# Mutating an antibody against a WXG100 family protein

The target is a WXG100 family type VII secretion target from a Planctomycetaceae bacterium: MPQAIADPEELKRFASLLKQFNTDLVDRTNAMASQLESLSVTWRDQENKKFVEQFTEQLKGINRLVEVNDAYIPFLVRKAARLEEYLQQRFRDGDRFGSCRSRTRCGSRKITRMMRGERLT

The starting antibody Fv, numbered sequentially along each chain: VH: EVQLLESGGGLVQPGGSLRLSCAASGFTFSDSRMAWVRQAPGKGLEWVSLLSDDGNKKYYADSVKGRFTISRDNSKNTLFLQMNRLRVEDTAVYFCVREYYGGYNYFDLWGRGTLVTVSS VL: DIQMTQSPSTLSASVGDRVTMTCRASQTVLFYLAWYQQKPGKAPKLLIYQSDFLQSGIPSRFSGSGSGTEFTLTISSLQPDDVATYYCQQGFKPTTFGLGTKVEIK

The two are predicted to dock like this:
Amino acid sequence: MPQAIADPEELKRFASLLKQFNTDLVDRTNAMASQLESLSVTWRDQENKKFVEQFTEQLKGINRLVEVNDAYIPFLVRKAARLEEYLQQRFRDGDRFGSCRSRTRCGSRKITRMMRGERLT
Amino acid sequence: EVQLLESGGGLVQPGGSLRLSCAASGFTFSDSRMAWVRQAPGKGLEWVSLLSDDGNKKYYADSVKGRFTISRDNSKNTLFLQMNRLRVEDTAVYFCVREYYGGYNYFDLWGRGTLVTVSS
Amino acid sequence: DIQMTQSPSTLSASVGDRVTMTCRASQTVLFYLAWYQQKPGKAPKLLIYQSDFLQSGIPSRFSGSGSGTEFTLTISSLQPDDVATYYCQQGFKPTTFGLGTKVEIK
Repeated sequence: MPQAIADPEELKRFASLLKQFNTDLVDRTNAMASQLESLSVTWRDQENKKFVEQFTEQLKGINRLVEVNDAYIPFLVRKAARLEEYLQQRFRDGDRFGSCRSRTRCGSRKITRMMRGERLT
Repeated sequence: EVQLLESGGGLVQPGGSLRLSCAASGFTFSDSRMAWVRQAPGKGLEWVSLLSDDGNKKYYADSVKGRFTISRDNSKNTLFLQMNRLRVEDTAVYFCVREYYGGYNYFDLWGRGTLVTVSS
Repeated sequence: DIQMTQSPSTLSASVGDRVTMTCRASQTVLFYLAWYQQKPGKAPKLLIYQSDFLQSGIPSRFSGSGSGTEFTLTISSLQPDDVATYYCQQGFKPTTFGLGTKVEIK
């Protein structure tokens, strides 16, 4: 199987998808919490109390998943930025087979984009 | 560093107006819901207003509805509170706050606050 | 609006004591409950979110518990640095805060 270098654009796209996925989970979790409250207005026996306790723990578990996923987003963005910098440096240093005599191809390529993202400390 | 910095507070007469600003830095401002929380001298905390990340959904406490307008400029990482027809009971320190992750409805980042004094 | 009632209003204890304060909501807020610490002249600081999750950077002597309408903040061993006012806040409906519990050292 050939080894592939990760594509920085694919990493950035996955980070965007993960952000949207997390946003959707939060929205759906809040909607379910609202429906749970509505259900409990009229259902008030011991089975309701047990169900509410158990279901509430499940919703909190989903919020924990969102926090974990959220930590991956800046990691993926930072990884994409490092790969872009590496690839820019390889093109700038040139292929020694002399094909980069053209200034428009070798001399003008540079590390042009720092991946802007959240700072990690 | 991650921070919020309020400005625009001061002394104003009843019926007057002030505009508060909050400069955000160190995080992706356009991804966060933002709010204003106030605290009258010697009193507790009171939520004032909440604004969606894109600026299109605005929510107000009943005590300020119709008099205050929350807004944001995401290109400048700035949150605003336009306060009109101010009353003595609006006297408070006003805090700019960030809501954690868009929907959990608690505030993980607070500015230092700016004092608004409404008196004759 | 959901009213948040904190008790006691003031709590005096010795260094090293376990202290407990409560927050009651007028109707269920499920797990949407946060606790804040505020020292004089400073902004509030988030301690606990979603009723019992400890915020990053907060000492482990702080803990939260409860769900629905009754919530508790506990400081397992009171330190001088813990002298402050503590506020609970519900985030299930339009946000409301309790009036605070002031913690003092005897």

Every structure and binding effect here is a computational prediction, not a measurement.

## Trial 1

Problem: VL Leu30 rests against target Ala33, and VL Asp52 forms a salt bridge with target Lys60. Are Leu30Val and Asp52Ala together predicted to strengthen or weaken binding?

Solution: They are predicted to weaken it greatly, so the starting design remains the parent. No reliable pose emerges. Alanine cannot form a salt bridge, a plausible cost, but the shorter valine may also contribute.

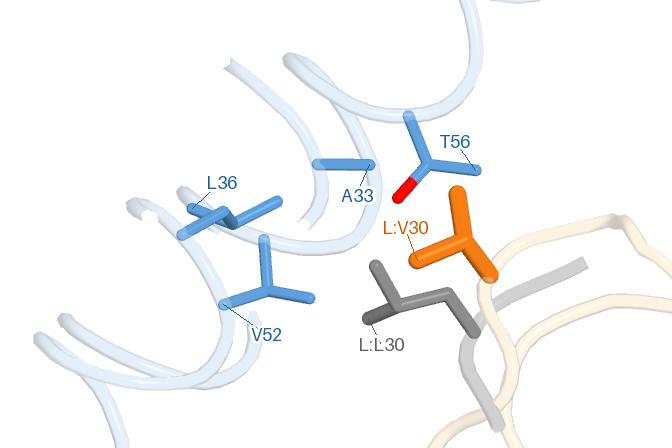
VL Leu30Val, old side chain gray and new orange, with target Ala33, Leu36, Val52 and Thr56 in blue. These views use one predicted model apiece and draw its polar contacts as dashes; the description keeps to bonds found in a majority of the models.

## Trial 2

Problem: VH Tyr101 hydrogen-bonds to target Asn22 and touches Val26, Val66 and Asp70; VL Lys93 pairs with target Glu37. Should we expect Tyr101His with Lys93Tyr to leave binding intact, or change it?

Solution: Predicted binding changes for the worse, and the parent stays. VH His101 contacts only target Asp70, and VL Tyr93 has no steady partner. VL Gln27 gains a hydrogen bond to target Glu37, probably too little to replace the lost packing and charge pairing.

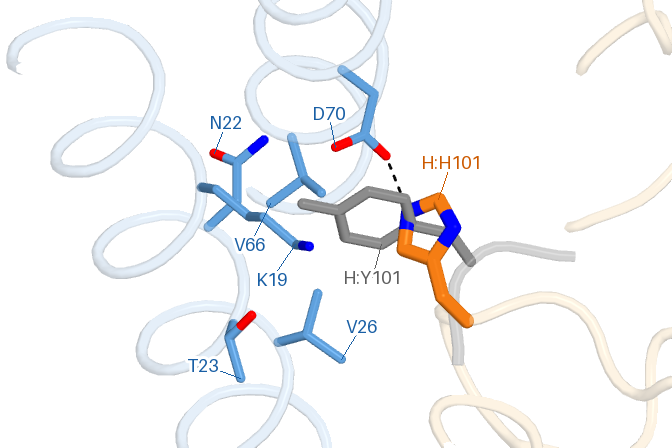
VH Tyr101His with target Asn22, Val26, Val66 and Asp70.

## Trial 3

Problem: VL Leu30 touches target Ala33, while VL Phe92 covers target Ala33, Ser34 and Glu37. Does Leu30Trp with Phe92Leu favour binding or disfavour it?

Solution: The pair strongly disfavours predicted binding and is dropped. The pose is too uncertain to show whether added bulk or the missing phenyl ring is responsible.

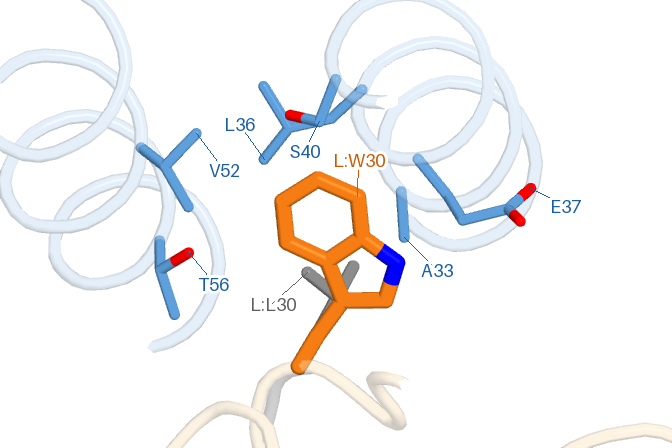
VL Leu30Trp, laid onto the parent's pose, with target Ala33, Leu36 and Glu37.

## Trial 4

Problem: VL Tyr32 hydrogen-bonds to target Asn30 and touches Ala33; VL Tyr49, in the framework, hydrogen-bonds to target Glu67. Would a variant with Tyr32Trp and Tyr49Trp be preferred over the parent?

Solution: No, the parent is predicted to bind better and stays. The variant cannot be placed confidently. Tryptophan is larger and lacks the hydroxyl, so it may disrupt either hydrogen bond.

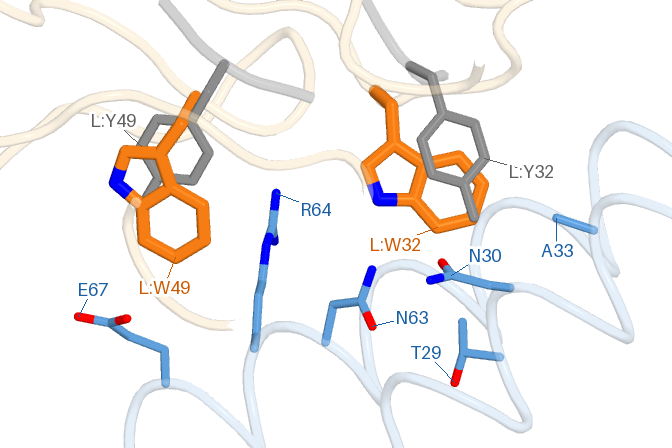
VL Tyr32Trp and Tyr49Trp with target Asn30, Ala33 and Glu67.

## Trial 5

Problem: VL Phe53 lies against target Lys60 and Arg64; VL Gln55 has no steady contact. Do Phe53Tyr and Gln55Ala strengthen or weaken binding?

Solution: Neither; predicted binding stays about the same, and the parent is kept. VL Tyr53 retains the packing and adds a hydrogen bond to the backbone of target Lys60, which may merely repay the cost of displacing water.

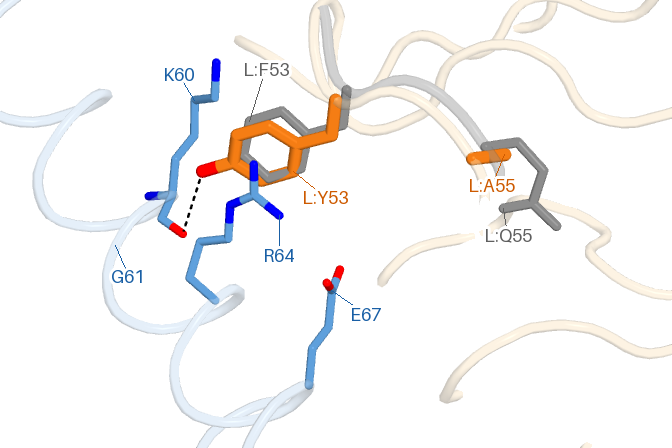
VL Phe53Tyr and Gln55Ala with target Lys60 and Arg64.

## Trial 6

Problem: VH Gly102, in CDR-H3, makes no lasting target contact. Should we expect Gly102Thr to leave binding intact, or change it?

Solution: Predicted binding changes for the better, making this the new parent. VH Thr102 only grazes target Val26. VL Asp52 gains a salt bridge to target Arg64, while contacts including VH Tyr104's hydrogen bond to target Asn63 disappear. These exchanges do not clearly explain the gain; threonine may restrain a loop that glycine leaves flexible.

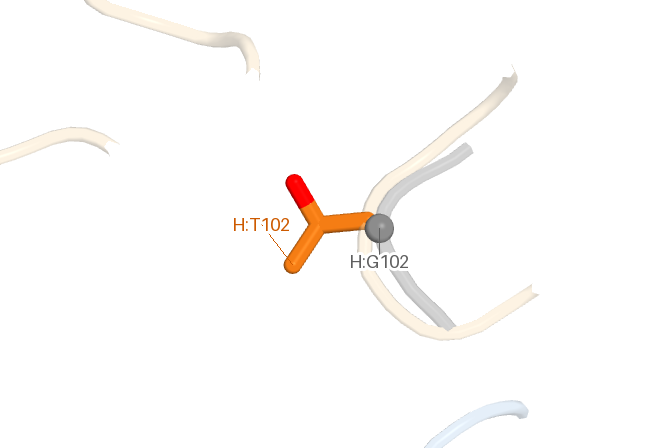
VH Gly102Thr, with no target residue close enough to draw.

## Trial 7

Problem: VH Tyr100 brushes target Glu67 and Asp70; VL Phe53 now lies against target Asn63, Arg64 and Glu67. Does Tyr100Leu with Phe53Trp favour binding or disfavour it?

Solution: The prediction favours it, and both mutations carry forward. VH Leu100 has no steady contact, while VL Trp53 extends its packing to target Lys60. VL Gln50 gains a backbone hydrogen bond with that lysine, though the bridge to target Arg64 goes. The broader ring plausibly suits these long side chains, but either mutation could supply the gain.

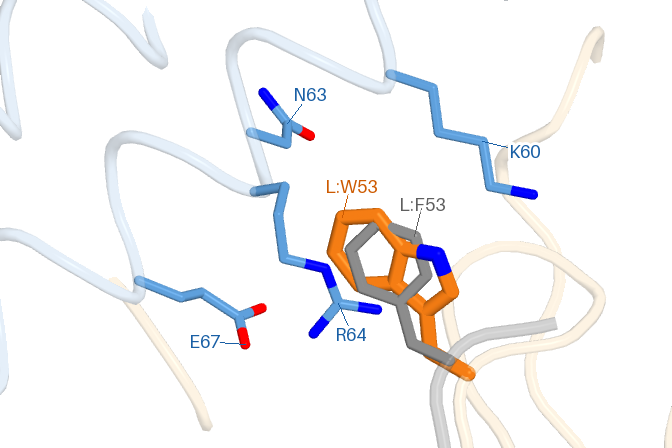
VL Phe53Trp with target Lys60, Asn63, Arg64 and Glu67.

## Trial 8

Problem: VL Phe31 sits against target Thr56, Leu59 and Lys60. Would the Phe31Ser variant be preferred over the parent?

Solution: No, the parent is expected to bind better and is retained. Serine scarcely reaches target Thr56 and Lys60, VL Tyr32 loses its hydrogen bond to target Asn30, and VH Tyr104 rearranges its contacts. In this parent, a new salt bridge from VH Asp53 to target Lys19 apparently cannot offset the losses.

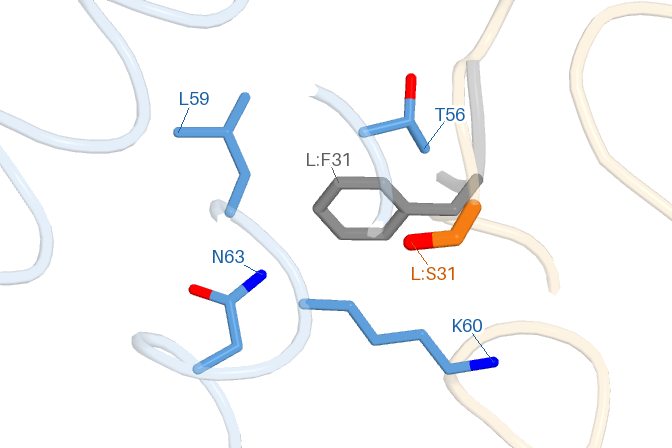
VL Phe31Ser with target Thr56, Leu59 and Lys60.

## Trial 9

Problem: VH Asp108 has no steady partner on the target. Is Asp108Gly predicted to strengthen or weaken binding?

Solution: It is predicted to weaken it and is discarded. Glycine makes no steady contact either, yet the pose shifts. Perhaps aspartate supports the shape of CDR-H3 from its base.

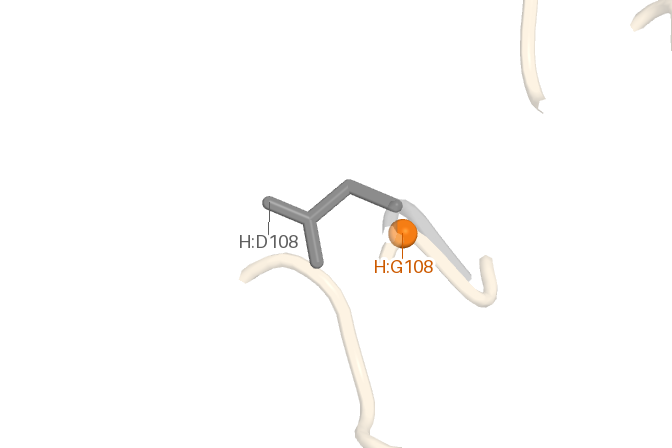
VH Asp108Gly, with no target residue within drawing range.

## Trial 10

Problem: VL Tyr49 hydrogen-bonds to target Glu67, and VL Trp53 spans target Lys60, Asn63, Arg64 and Glu67. Should Tyr49Asn with Trp53Gln leave binding intact, or change it?

Solution: Modelled binding becomes far worse, so the parent stands. VL Asn49 hardly reaches target Glu67, VL Gln53 retains only target Arg64, and VH Tyr104 loses hydrogen bonds. Smaller polar groups probably cannot replace the aromatic surface, though their separate effects are unknown.

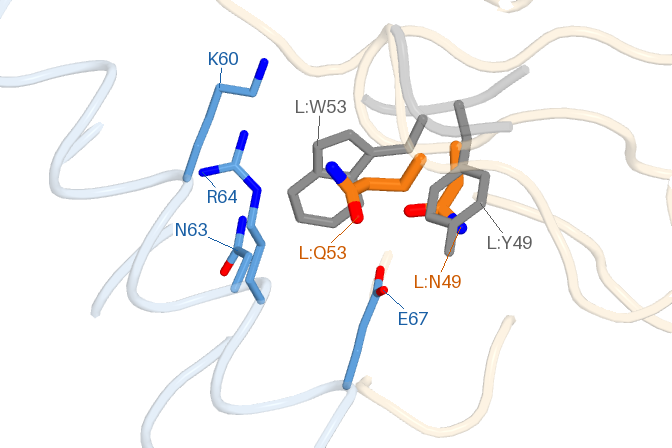
VL Tyr49Asn and Trp53Gln with target Lys60, Asn63, Arg64 and Glu67.

## Trial 11

Problem: VH Tyr104 touches target Val26 and hydrogen-bonds to Glu67 and the Asn63 backbone; VL Phe31 covers target Thr56, Leu59 and Lys60. Does Tyr104Ser with Phe31Ser favour binding or disfavour it?

Solution: The pair favours predicted binding and enters the parent. Neither serine makes much contact, but the pose shifts. VH Asp53 pairs with target Lys19, VH Tyr101 hydrogen-bonds to target Asn63, and the VH Thr102 backbone bonds to target Asp70, while hydrogen bonds to target Asn30 vanish. Since Phe31Ser alone is unfavourable, removing the VH Tyr104 ring probably permits a different fit.

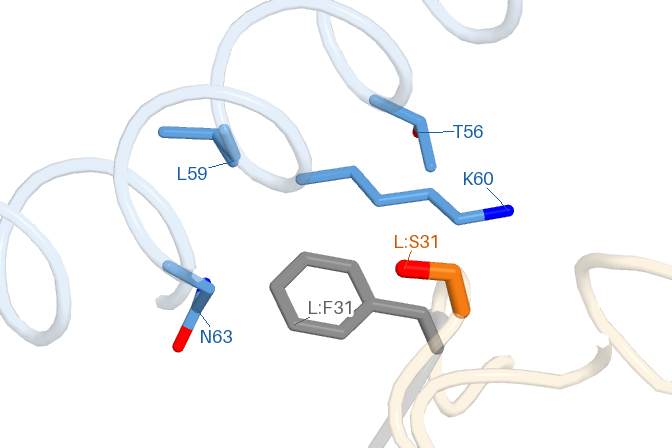
VL Phe31Ser with target Thr56, Leu59, Lys60 and Asn63.

## Trial 12

Problem: VH Asp53 pairs with target Lys19; VH Tyr101 bonds to target Asn63 and lies across Val66, Glu67 and Asp70. Would Asp53Lys with Tyr101Met be preferred over the parent?

Solution: No, the parent is predicted to bind far better and remains. VH Lys53 just skims target Thr23, VH Met101 keeps only target Glu67, and VH Thr102 loses its bonds to target Asp70. Charge reversal near a lysine and loss of the ring may both hurt.

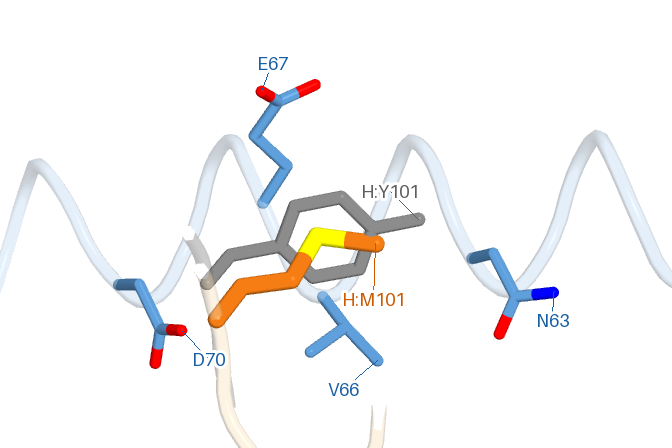
VH Tyr101Met with target Asn63, Val66, Glu67 and Asp70.

## Trial 13

Problem: VL Asp52 forms a salt bridge with target Lys60. Is Asp52Tyr predicted to strengthen or weaken binding?

Solution: It is predicted to weaken it sharply and is dropped. Tyrosine touches the lysine but offers no opposite charge. The pose shifts, VL Leu30 finds new partners, and VH Thr102 loses its backbone bond to target Asp70. The salt bridge likely helps position the antibody.

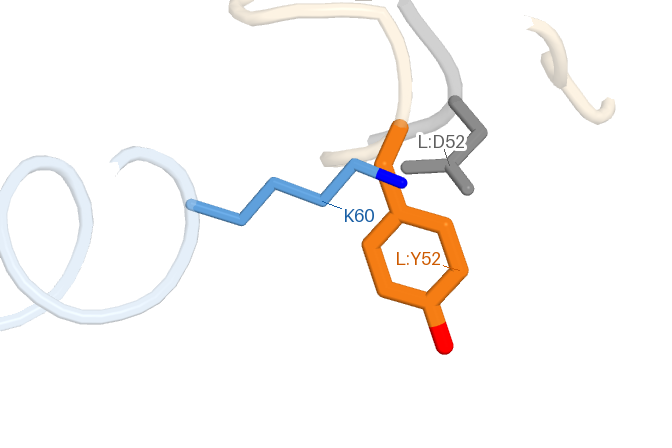
VL Asp52Tyr with target Lys60.

## Trial 14

Problem: VH Tyr101 hydrogen-bonds to target Asn63 and covers Val66, Glu67 and Asp70. Should we expect Tyr101Thr to leave binding intact, or change it?

Solution: Computed binding changes for the worse, and the parent stays. Threonine keeps target Glu67 and Asp70 but loses Asn63 and Val66, and VL Gln50 loses packing. A hydroxyl without the ring's reach seems insufficient.

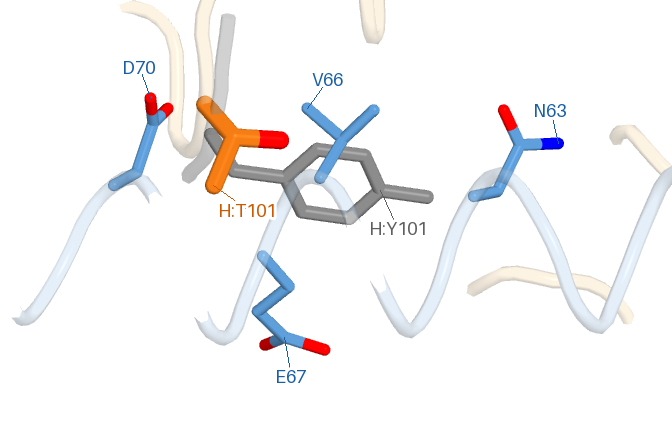
VH Tyr101Thr with target Asn63, Val66, Glu67 and Asp70.

## What the target wants

The best design carries VH Tyr100Leu, Gly102Thr and Tyr104Ser with VL Phe31Ser and Phe53Trp: VH: EVQLLESGGGLVQPGGSLRLSCAASGFTFSDSRMAWVRQAPGKGLEWVSLLSDDGNKKYYADSVKGRFTISRDNSKNTLFLQMNRLRVEDTAVYFCVRELYTGSNYFDLWGRGTLVTVSS VL: DIQMTQSPSTLSASVGDRVTMTCRASQTVLSYLAWYQQKPGKAPKLLIYQSDWLQSGIPSRFSGSGSGTEFTLTISSLQPDDVATYYCQQGFKPTTFGLGTKVEIK

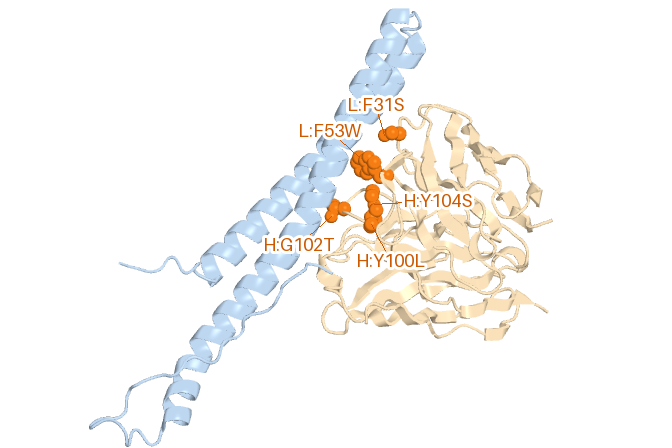
The final complex, target pale blue and binder pale orange, with mutated side chains as orange spheres.

This design is predicted to bind far better than the start, with moderate confidence in its interface.

Along the target helix from Lys60 to Asp70, the predictions favour aromatic surface combined with hydrogen bonding: tyrosine at VH 101 and VL 49, a broad ring at VL 53, and threonine at VH 102. Around target Ala33, they favour retaining VL Leu30, Tyr32 and Phe92, though these are tested only in paired mutations.

They also favour complementary charges, most clearly VL Asp52 opposite target Lys60, and more tentatively VH Asp53 opposite target Lys19 and VL Lys93 opposite target Glu37.

The predictions argue against breaking those pairs, shrinking VH Tyr101, shrinking VL Tyr49 and Trp53 together, or putting glycine at VH 108. Serine at VL 31 is favoured only alongside serine at VH 104.